# Mutating a minibinder against a MarR family protein

The target is a MarR family protein from Streptomycetaceae.

Target sequence: MLIQSHLAMAQLYRLGLSKAAYDVLSAMAEVQHPGGEVNASQAELAASVGLSKNRTSIAVNQLVERHVVLRPEGRYRSYKIHPLFAGYTTVEELESGITSALCAIQAGDLPEPSVPAAPAPARHLAAVPSRQTA

Starting binder: DEDEKKFMKLARRVLKRKGYSDEEIEALAKDPEGRVVMLLKVFFSNLFGELTEEEKEEMREKFKKEAEKRARRQ

Computed backbone of the complex, before any changes:
Amino acid sequence: MLIQSHLAMAQLYRLGLSKAAYDVLSAMAEVQHPGGEVNASQAELAASVGLSKNRTSIAVNQLVERHVVLRPEGRYRSYKIHPLFAGYTTVEELESGITSALCAIQAGDLPEPSVPAAPAPARHLAAVPSRQTA
Amino acid sequence: DEDEKKFMKLARRVLKRKGYSDEEIEALAKDPEGRVVMLLKVFFSNLFGELTEEEKEEMREKFKKEAEKRARRQ
């Protein structure tokens, strides 16, 4: 049984994830090893959540784009849930994993979760507001 | 520990701004799990643009020093 940060999980809604992305993340979290390593293909994830392969691929790409899930370089069928959202065996391991992740983010060794740009108010159809002003 | 004191001062300011009472903040500070809550509240406040520029620098300095301590122990 793994434990995860309730606080970090509660922030996921602010990252603009689709329902499909949430479903895929949940499937990953179910089978993760401590620290977030996931050994599952997209086909296995798709079957688990009842989505087409195409919709699953789009969902996985969103998770990676937002840095909720990391794709280790050079490995097939391998994902890593960002350490802030990963499951751990003990409270001590959770605390250490979170603290190490925050330090790694600050050092530039781990990407931070990516916040989507807010939609421009009322002006998004007019194209370009000028940023400068006097 | 001066780094810890600086971070706790920042975290208390952030949590008070979010409506936590002094009693709630002290309870968090005494509990190892509560310390992680405080770290995360500060981090996500920064991520979502809720810290001042001075507070962002305070947070960055804390984690930079912690990273340096971890590197020296290796």

All structures and binding effects described here are computed predictions, not measurements.

## Design 1

Do the binder mutations Phe43 to Leu, Leu47 to Glu and Phe63 to Lys improve binding?

Prediction: No, a large regression. The original side chains cover a mostly nonpolar target surface including Leu84, Leu102 and Val115. The variant cannot be placed reliably, so a poor match with the new charges is only an inference. Mutations carry forward only if they improve on the working design, here the starting binder.

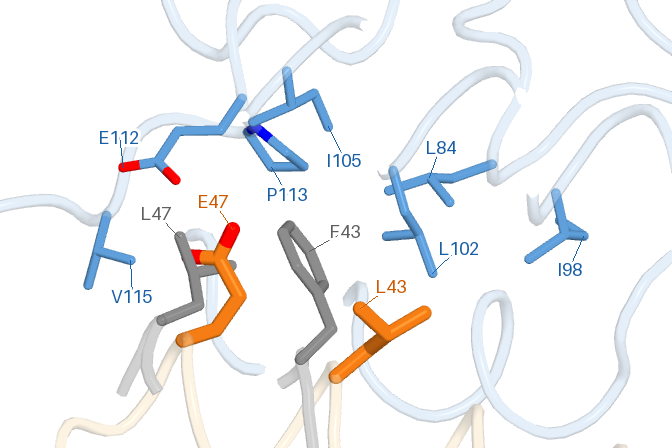
Phe43 to Leu and Leu47 to Glu overlaid on the earlier pose near target Leu102 and Glu112, with old side chains gray, new ones orange and target residues blue. In every panel, a dashed line is a polar contact in that particular model; the text follows the consensus of the predictions, so the two can differ.

## Design 2

Which way does binding move with Phe44 to Leu, Lys64 to Ala and Ala67 to Gly?

Prediction: Downward. In binder helix 3, Phe44 meets target Ala8, Gln11 and Phe85, whereas the smaller Leu keeps only Gln11. In helix 4, position 64 stays peripheral and Gly67 only grazes target Cys103. Reduced packing may explain the decline.

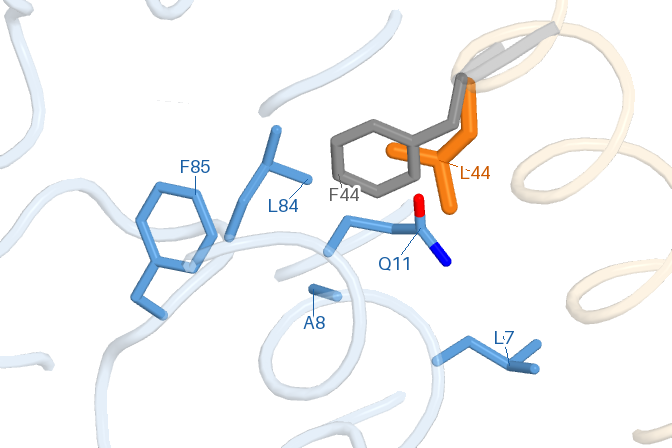
Phe44 to Leu beside target Ala8, Gln11 and Phe85.

## Design 3

Do Phe43 to Leu and Phe44 to Tyr hurt binding?

Prediction: Yes, badly. Binder Leu43 gains target Ile98 but loses Leu84, Ile105 and Pro113. Tyr44 trades contact with target Phe85 for a hydrogen bond to the Leu84 backbone, and the binder shifts. The bond apparently cannot offset the disturbed packing.

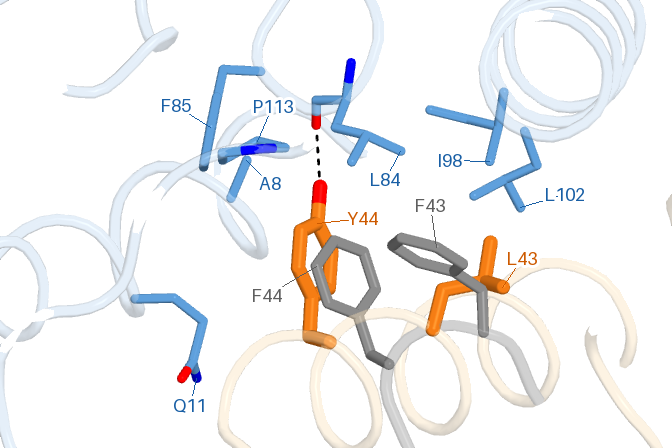
Phe43 to Leu and Phe44 to Tyr near target Leu84, Phe85 and Leu102.

## Design 4

What happens to binding with Leu40 to Ile, Leu47 to Ile and Phe48 to Tyr?

Prediction: It falls sharply. These helix 3 positions originally meet target residues including Leu7, Pro113 and Leu15, respectively. Altered branching or an added hydroxyl might spoil the fit, but no dependable model of the complex shows how.

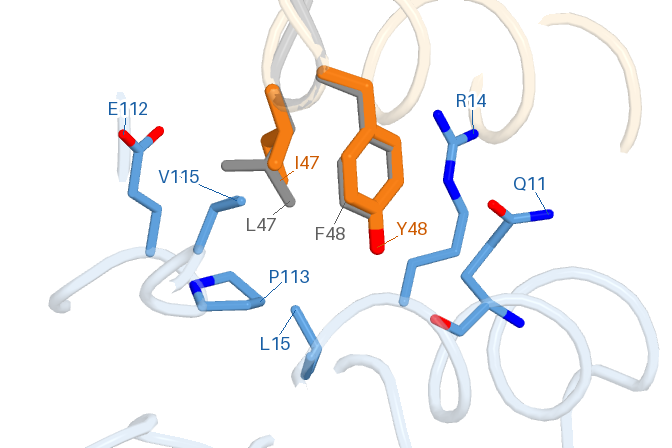
Leu47 to Ile and Phe48 to Tyr overlaid on the earlier pose near target Leu15 and Val115.

## Design 5

How do Leu40 to Ile, Glu66 to Asp and Arg70 to Tyr affect complex formation?

Prediction: It is disfavored. Binder Ile40 still meets target Leu7 and Ile98, but binder Val36 loses its Ile98 contact. The shorter Asp66 scarcely reaches target Cys103, and Tyr70 gives up the hydrogen bond to target Ser100. Small losses may add up.

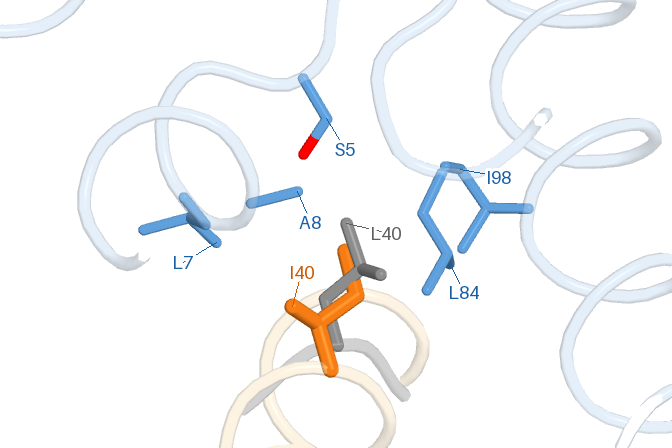
Leu40 to Ile beside target Leu7 and Ile98.

## Design 6

Is binding better with Phe44 to Leu and Leu47 to Lys?

Prediction: No, it is worse. Binder Leu44 gains target Leu7 but again loses Ala8 and Phe85. Lys47 forms a salt bridge with target Glu112 while leaving Pro113 and Val115. An attractive charge pair seems insufficient to replace the nonpolar contacts.

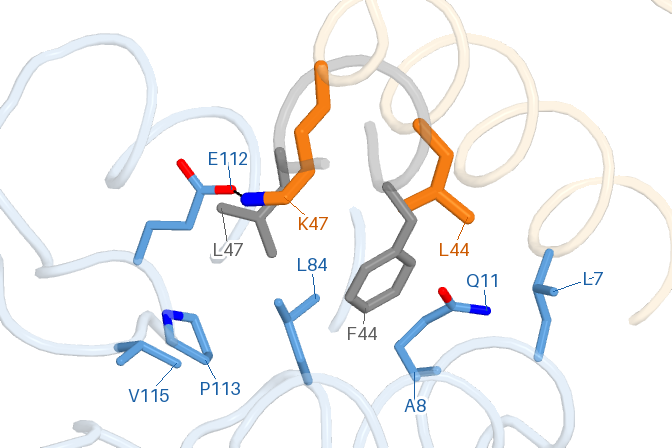
Phe44 to Leu and Leu47 to Lys near target Gln11 and Glu112.

## Design 7

In which direction do Val36 to Trp, Phe48 to Ile and Ala67 to Tyr move binding?

Prediction: Steeply downward. Binder Val36 fits against target Glu95 and Ile98, and Ala67 against target Cys103. Large rings may crowd these sites while position 48 loses its own ring, though the variant's placement is too uncertain to tell.

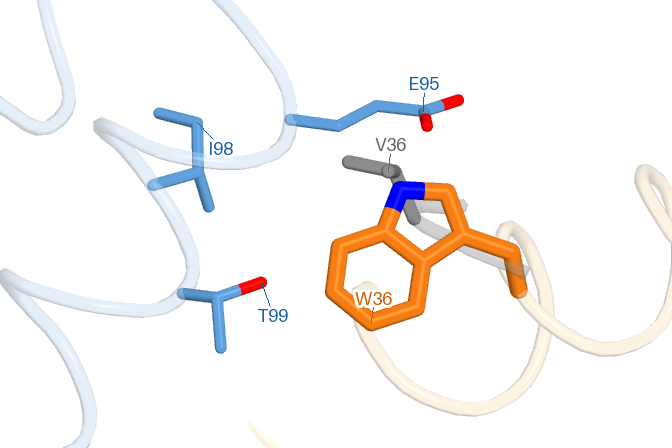
Val36 to Trp beside target Glu95, Ile98 and Thr99.

## Design 8

Do Glu33 to Leu, Glu50 to Asp and Ala67 to Glu weaken binding?

Prediction: Yes. Binder Leu33 keeps contact with target Val91, but Glu67 only brushes target Cys103. In the binder loop, Asp50 loses the salt bridge to target Arg14, plausibly because it is one carbon shorter than Glu.

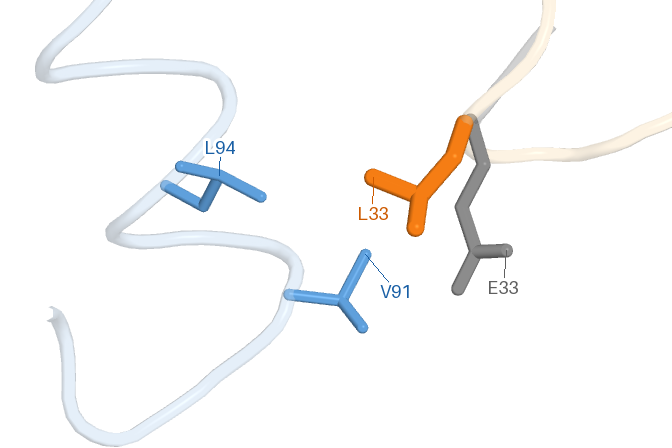
Glu33 to Leu beside target Val91 and Leu94.

## Design 9

Suppose Arg60 to Tyr and Arg70 to Ile are introduced. What happens to binding?

Prediction: It stays about the same. These helix 4 positions retain contact with target Gln106 and Cys103, respectively. The hydrogen bond to target Ser100 disappears, suggesting it is dispensable. Neither mutation is kept.

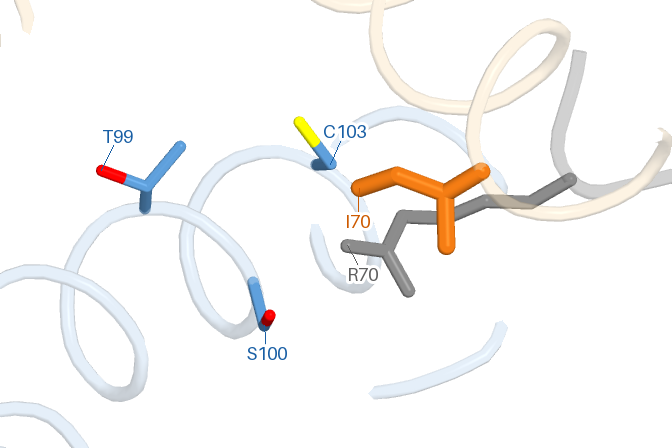
Arg70 to Ile beside target Ser100 and Cys103.

## Design 10

What do Leu47 to Asn, Phe48 to Ser and Glu66 to Met do to complex formation?

Prediction: They strongly disfavor it. Binder Asn47 hydrogen-bonds to target Glu112 but loses its packing, and Ser48 abandons target Gln11, Arg14, Leu15 and Val115. Met66 merely skims target Thr99. Small polar groups probably leave too much surface uncovered.

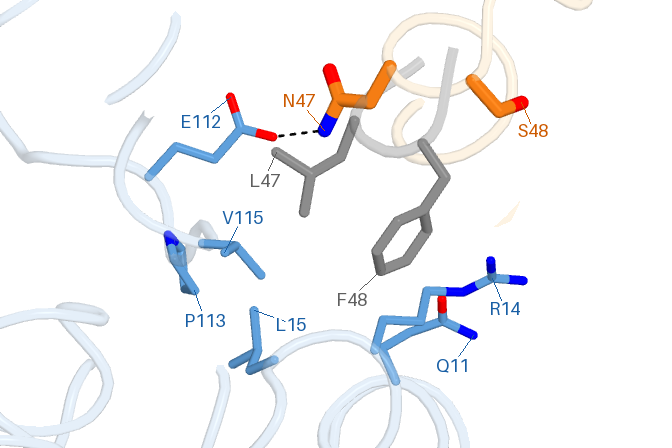
Leu47 to Asn and Phe48 to Ser near target Leu15, Glu112 and Val115.

## Design 11

Do Lys41 to Ile and Phe48 to Ser improve binding?

Prediction: No, it is much worse. Binder Ile41 preserves contact with target Leu7, but Ser48 again has no stable partner, and Glu50 loses its salt bridge to target Arg14. The missing ring is the likelier cause.

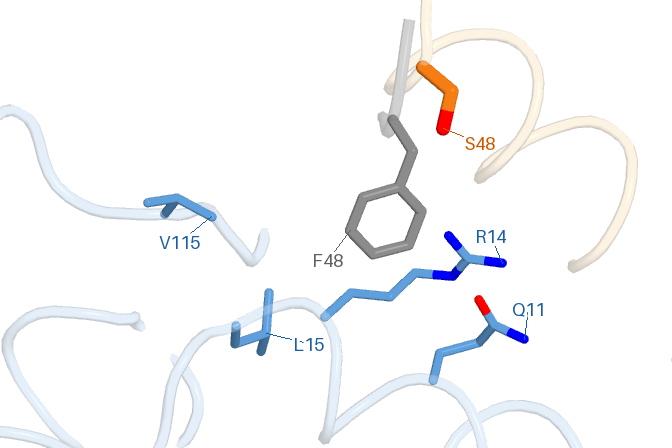
Phe48 to Ser near target Gln11, Arg14, Leu15 and Val115.

## Design 12

Which way does binding move with Val37 to Phe and Phe43 to Tyr?

Prediction: Upward. Binder Tyr43 keeps a ring against target Leu84, Leu102 and Ile105 while adding a hydrogen bond to Glu112. Its hydroxyl seems suited to this nonpolar patch's charged edge. Phe37 offers target Leu7 a larger nonpolar partner than Val. Either mutation may help, and both enter the working design.

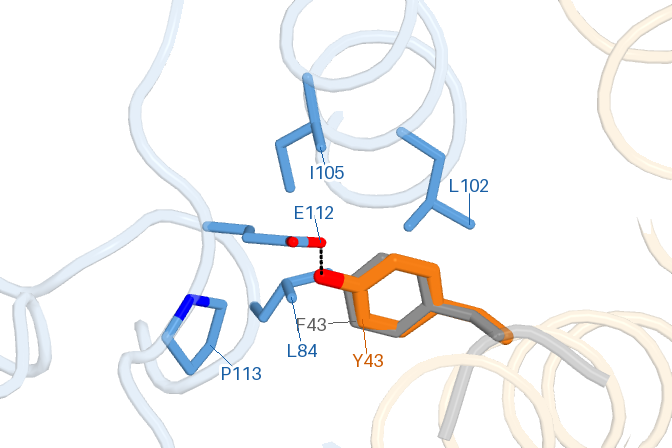
Phe43 to Tyr among target Leu84, Leu102, Ile105 and Glu112.

## Design 13

Do Leu40 to Phe and Glu66 to Arg hurt binding?

Prediction: Yes, severely. Phe may be too bulky where binder Leu40 meets target Leu7 and Ile98, and Arg66 reverses a charge beside target Thr99 and Cys103. Without a reliable bound model, the cause remains open.

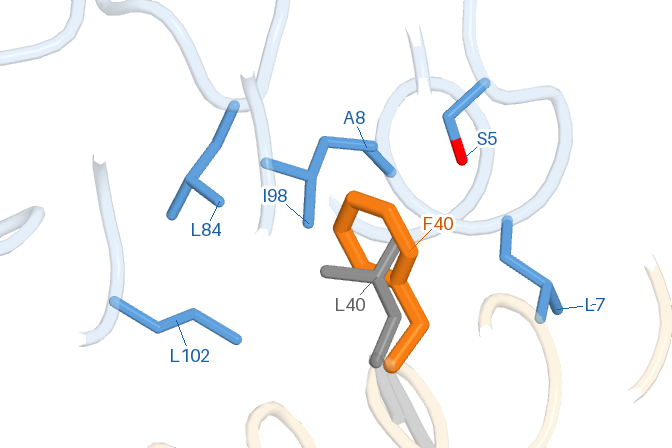
Leu40 to Phe near target Leu7, Ile98 and Leu102.

## Design 14

What happens to binding after Phe48 to Lys and Phe63 to Leu?

Prediction: It decreases. Binder Lys48 touches only target Arg14, and Glu50 loses its salt bridge there. Leu63 keeps target Leu102 and Gln106 but loses Cys103. Lost ring packing and neighboring positive charges could both contribute.

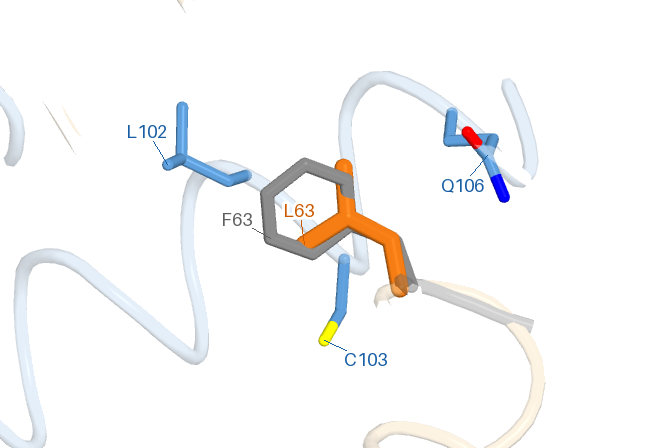
Phe63 to Leu beside target Leu102, Cys103 and Gln106.

## Design 15

How does complex formation respond to Leu39 to Phe, Leu40 to Phe and Phe63 to Leu?

Prediction: It is strongly disfavored. Binder Phe39 gains packing against target Ile98 and Leu102, Phe40 retains its partners, and Leu63 loses only target Cys103. These contacts do not explain so large a drop, although both designs containing Phe40 fare very poorly.

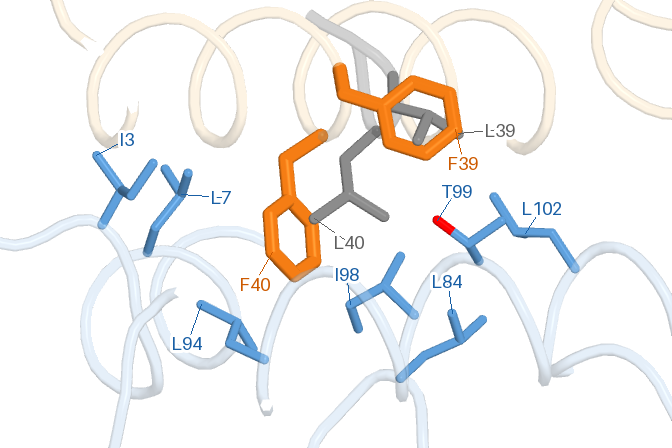
Leu39 to Phe and Leu40 to Phe near target Leu7, Ile98 and Leu102.

## Design 16

Is binding improved by Lys41 to Ser, Tyr43 to Phe and Phe63 to His?

Prediction: No, it declines. Binder Phe43 lacks the hydroxyl that bonds to target Glu112, His63 loses target Leu102, and Ser41 hardly reaches target Leu7. This fits a useful role for Tyr43 without isolating it.

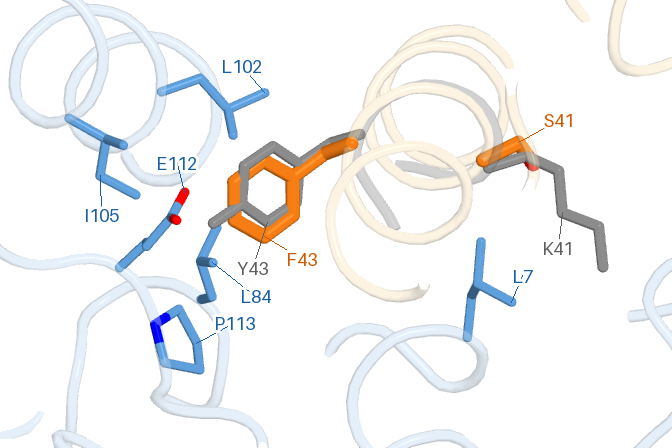
Tyr43 to Phe and Lys41 to Ser near target Glu112 and Leu7.

## Design 17

In which direction do Glu33 to Lys, Glu66 to Asp and Ala67 to Pro move binding?

Prediction: Downward. Binder Lys33 rests against target Val91, but positions 66 and 67 disengage from target Cys103 and the binder shifts. Proline lacks the backbone hydrogen needed for helical bonding and may distort helix 4.

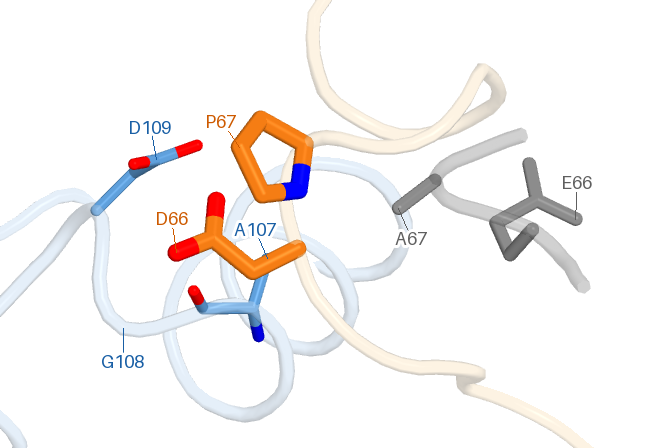
Glu66 to Asp and Ala67 to Pro near target Ala107, Gly108 and Asp109, with the old binder overlaid on the new pose.

## Design 18

Do Lys41 to Ser, Ala67 to Gly and Arg70 to Leu hurt binding?

Prediction: No, they help. Contacts with target Leu7 and Cys103 fade at these positions, and the hydrogen bond to target Ser100 goes. However, binder Val36 gains target Leu94, and binder Leu40 gains target Leu102. Smaller residues may let helix 3 settle better against the nonpolar surface. All three join the working design.

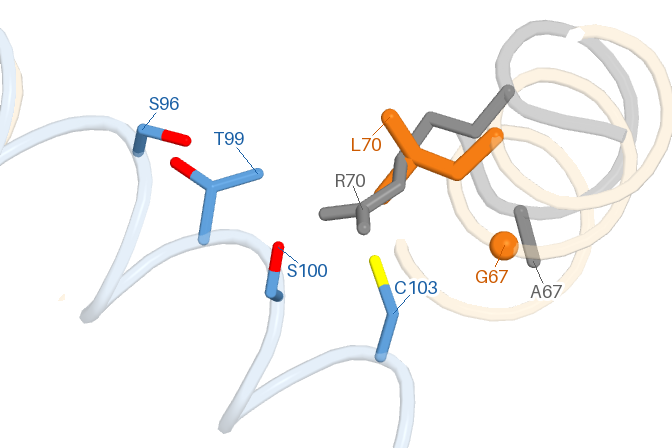
Ala67 to Gly and Arg70 to Leu near target Ser100 and Cys103.

## Design 19

What happens to binding with Leu28 to Lys, Leu39 to Arg and Phe63 to His?

Prediction: It is essentially unchanged. Binder position 28, in helix 2, stays off the interface, and position 39 remains marginal, which may explain their tolerance of charge. His63 here preserves contact with target Leu102 and Gln106. None is kept.

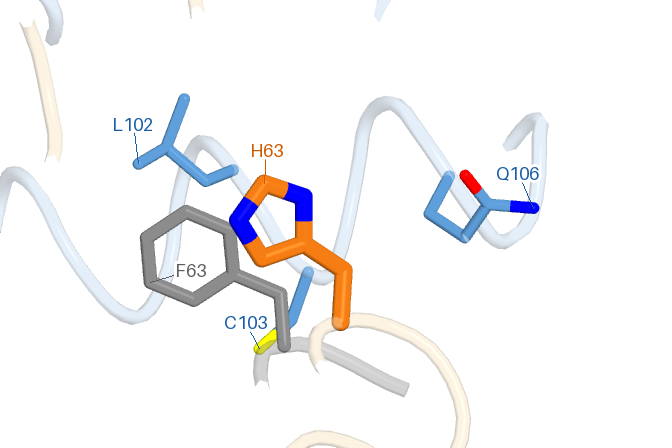
Phe63 to His beside target Leu102, Cys103 and Gln106.

## What this target wants from a binder

Design 18 is the best overall and is predicted to bind far better than the start. It carries Val37 to Phe, Lys41 to Ser, Phe43 to Tyr, Ala67 to Gly and Arg70 to Leu.

Final binder: DEDEKKFMKLARRVLKRKGYSDEEIEALAKDPEGRVFMLLSVYFSNLFGELTEEEKEEMREKFKKEGEKLARRQ

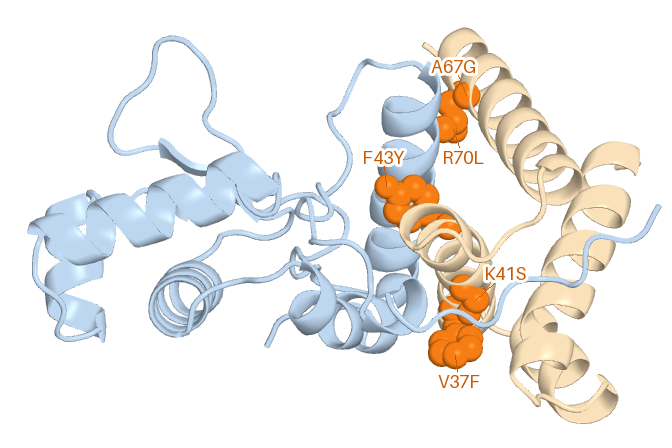
The final complex, with the target pale blue, the binder pale orange and side chains changed from the start as orange spheres.

The predictions favor a largely nonpolar face on binder helix 3, though grouped mutations make each position's preference an inference. Val36, Phe37 and Leu40 cover the target around Leu7 and Ile98. Tyr43 combines ring packing with a hydrogen bond to target Glu112. Phe44 reaches target Ala8 and Phe85, Leu47 covers target Val115, and Phe48 lies against target Arg14 and Leu15. In the following loop, Glu50 has the length to pair with target Arg14.

Binder helix 4 appears more forgiving. A ring at 63 meets target Leu102 and Gln106, Glu66 meets target Thr99 and Cys103, and positions 67 and 70 need little contact.

The predictions disfavor binders that reshape Leu40, remove the rings at 43, 44 or 48, make position 47 polar, or put Tyr, Glu or Pro at 67. They favor a new polar bond when the surrounding nonpolar packing survives.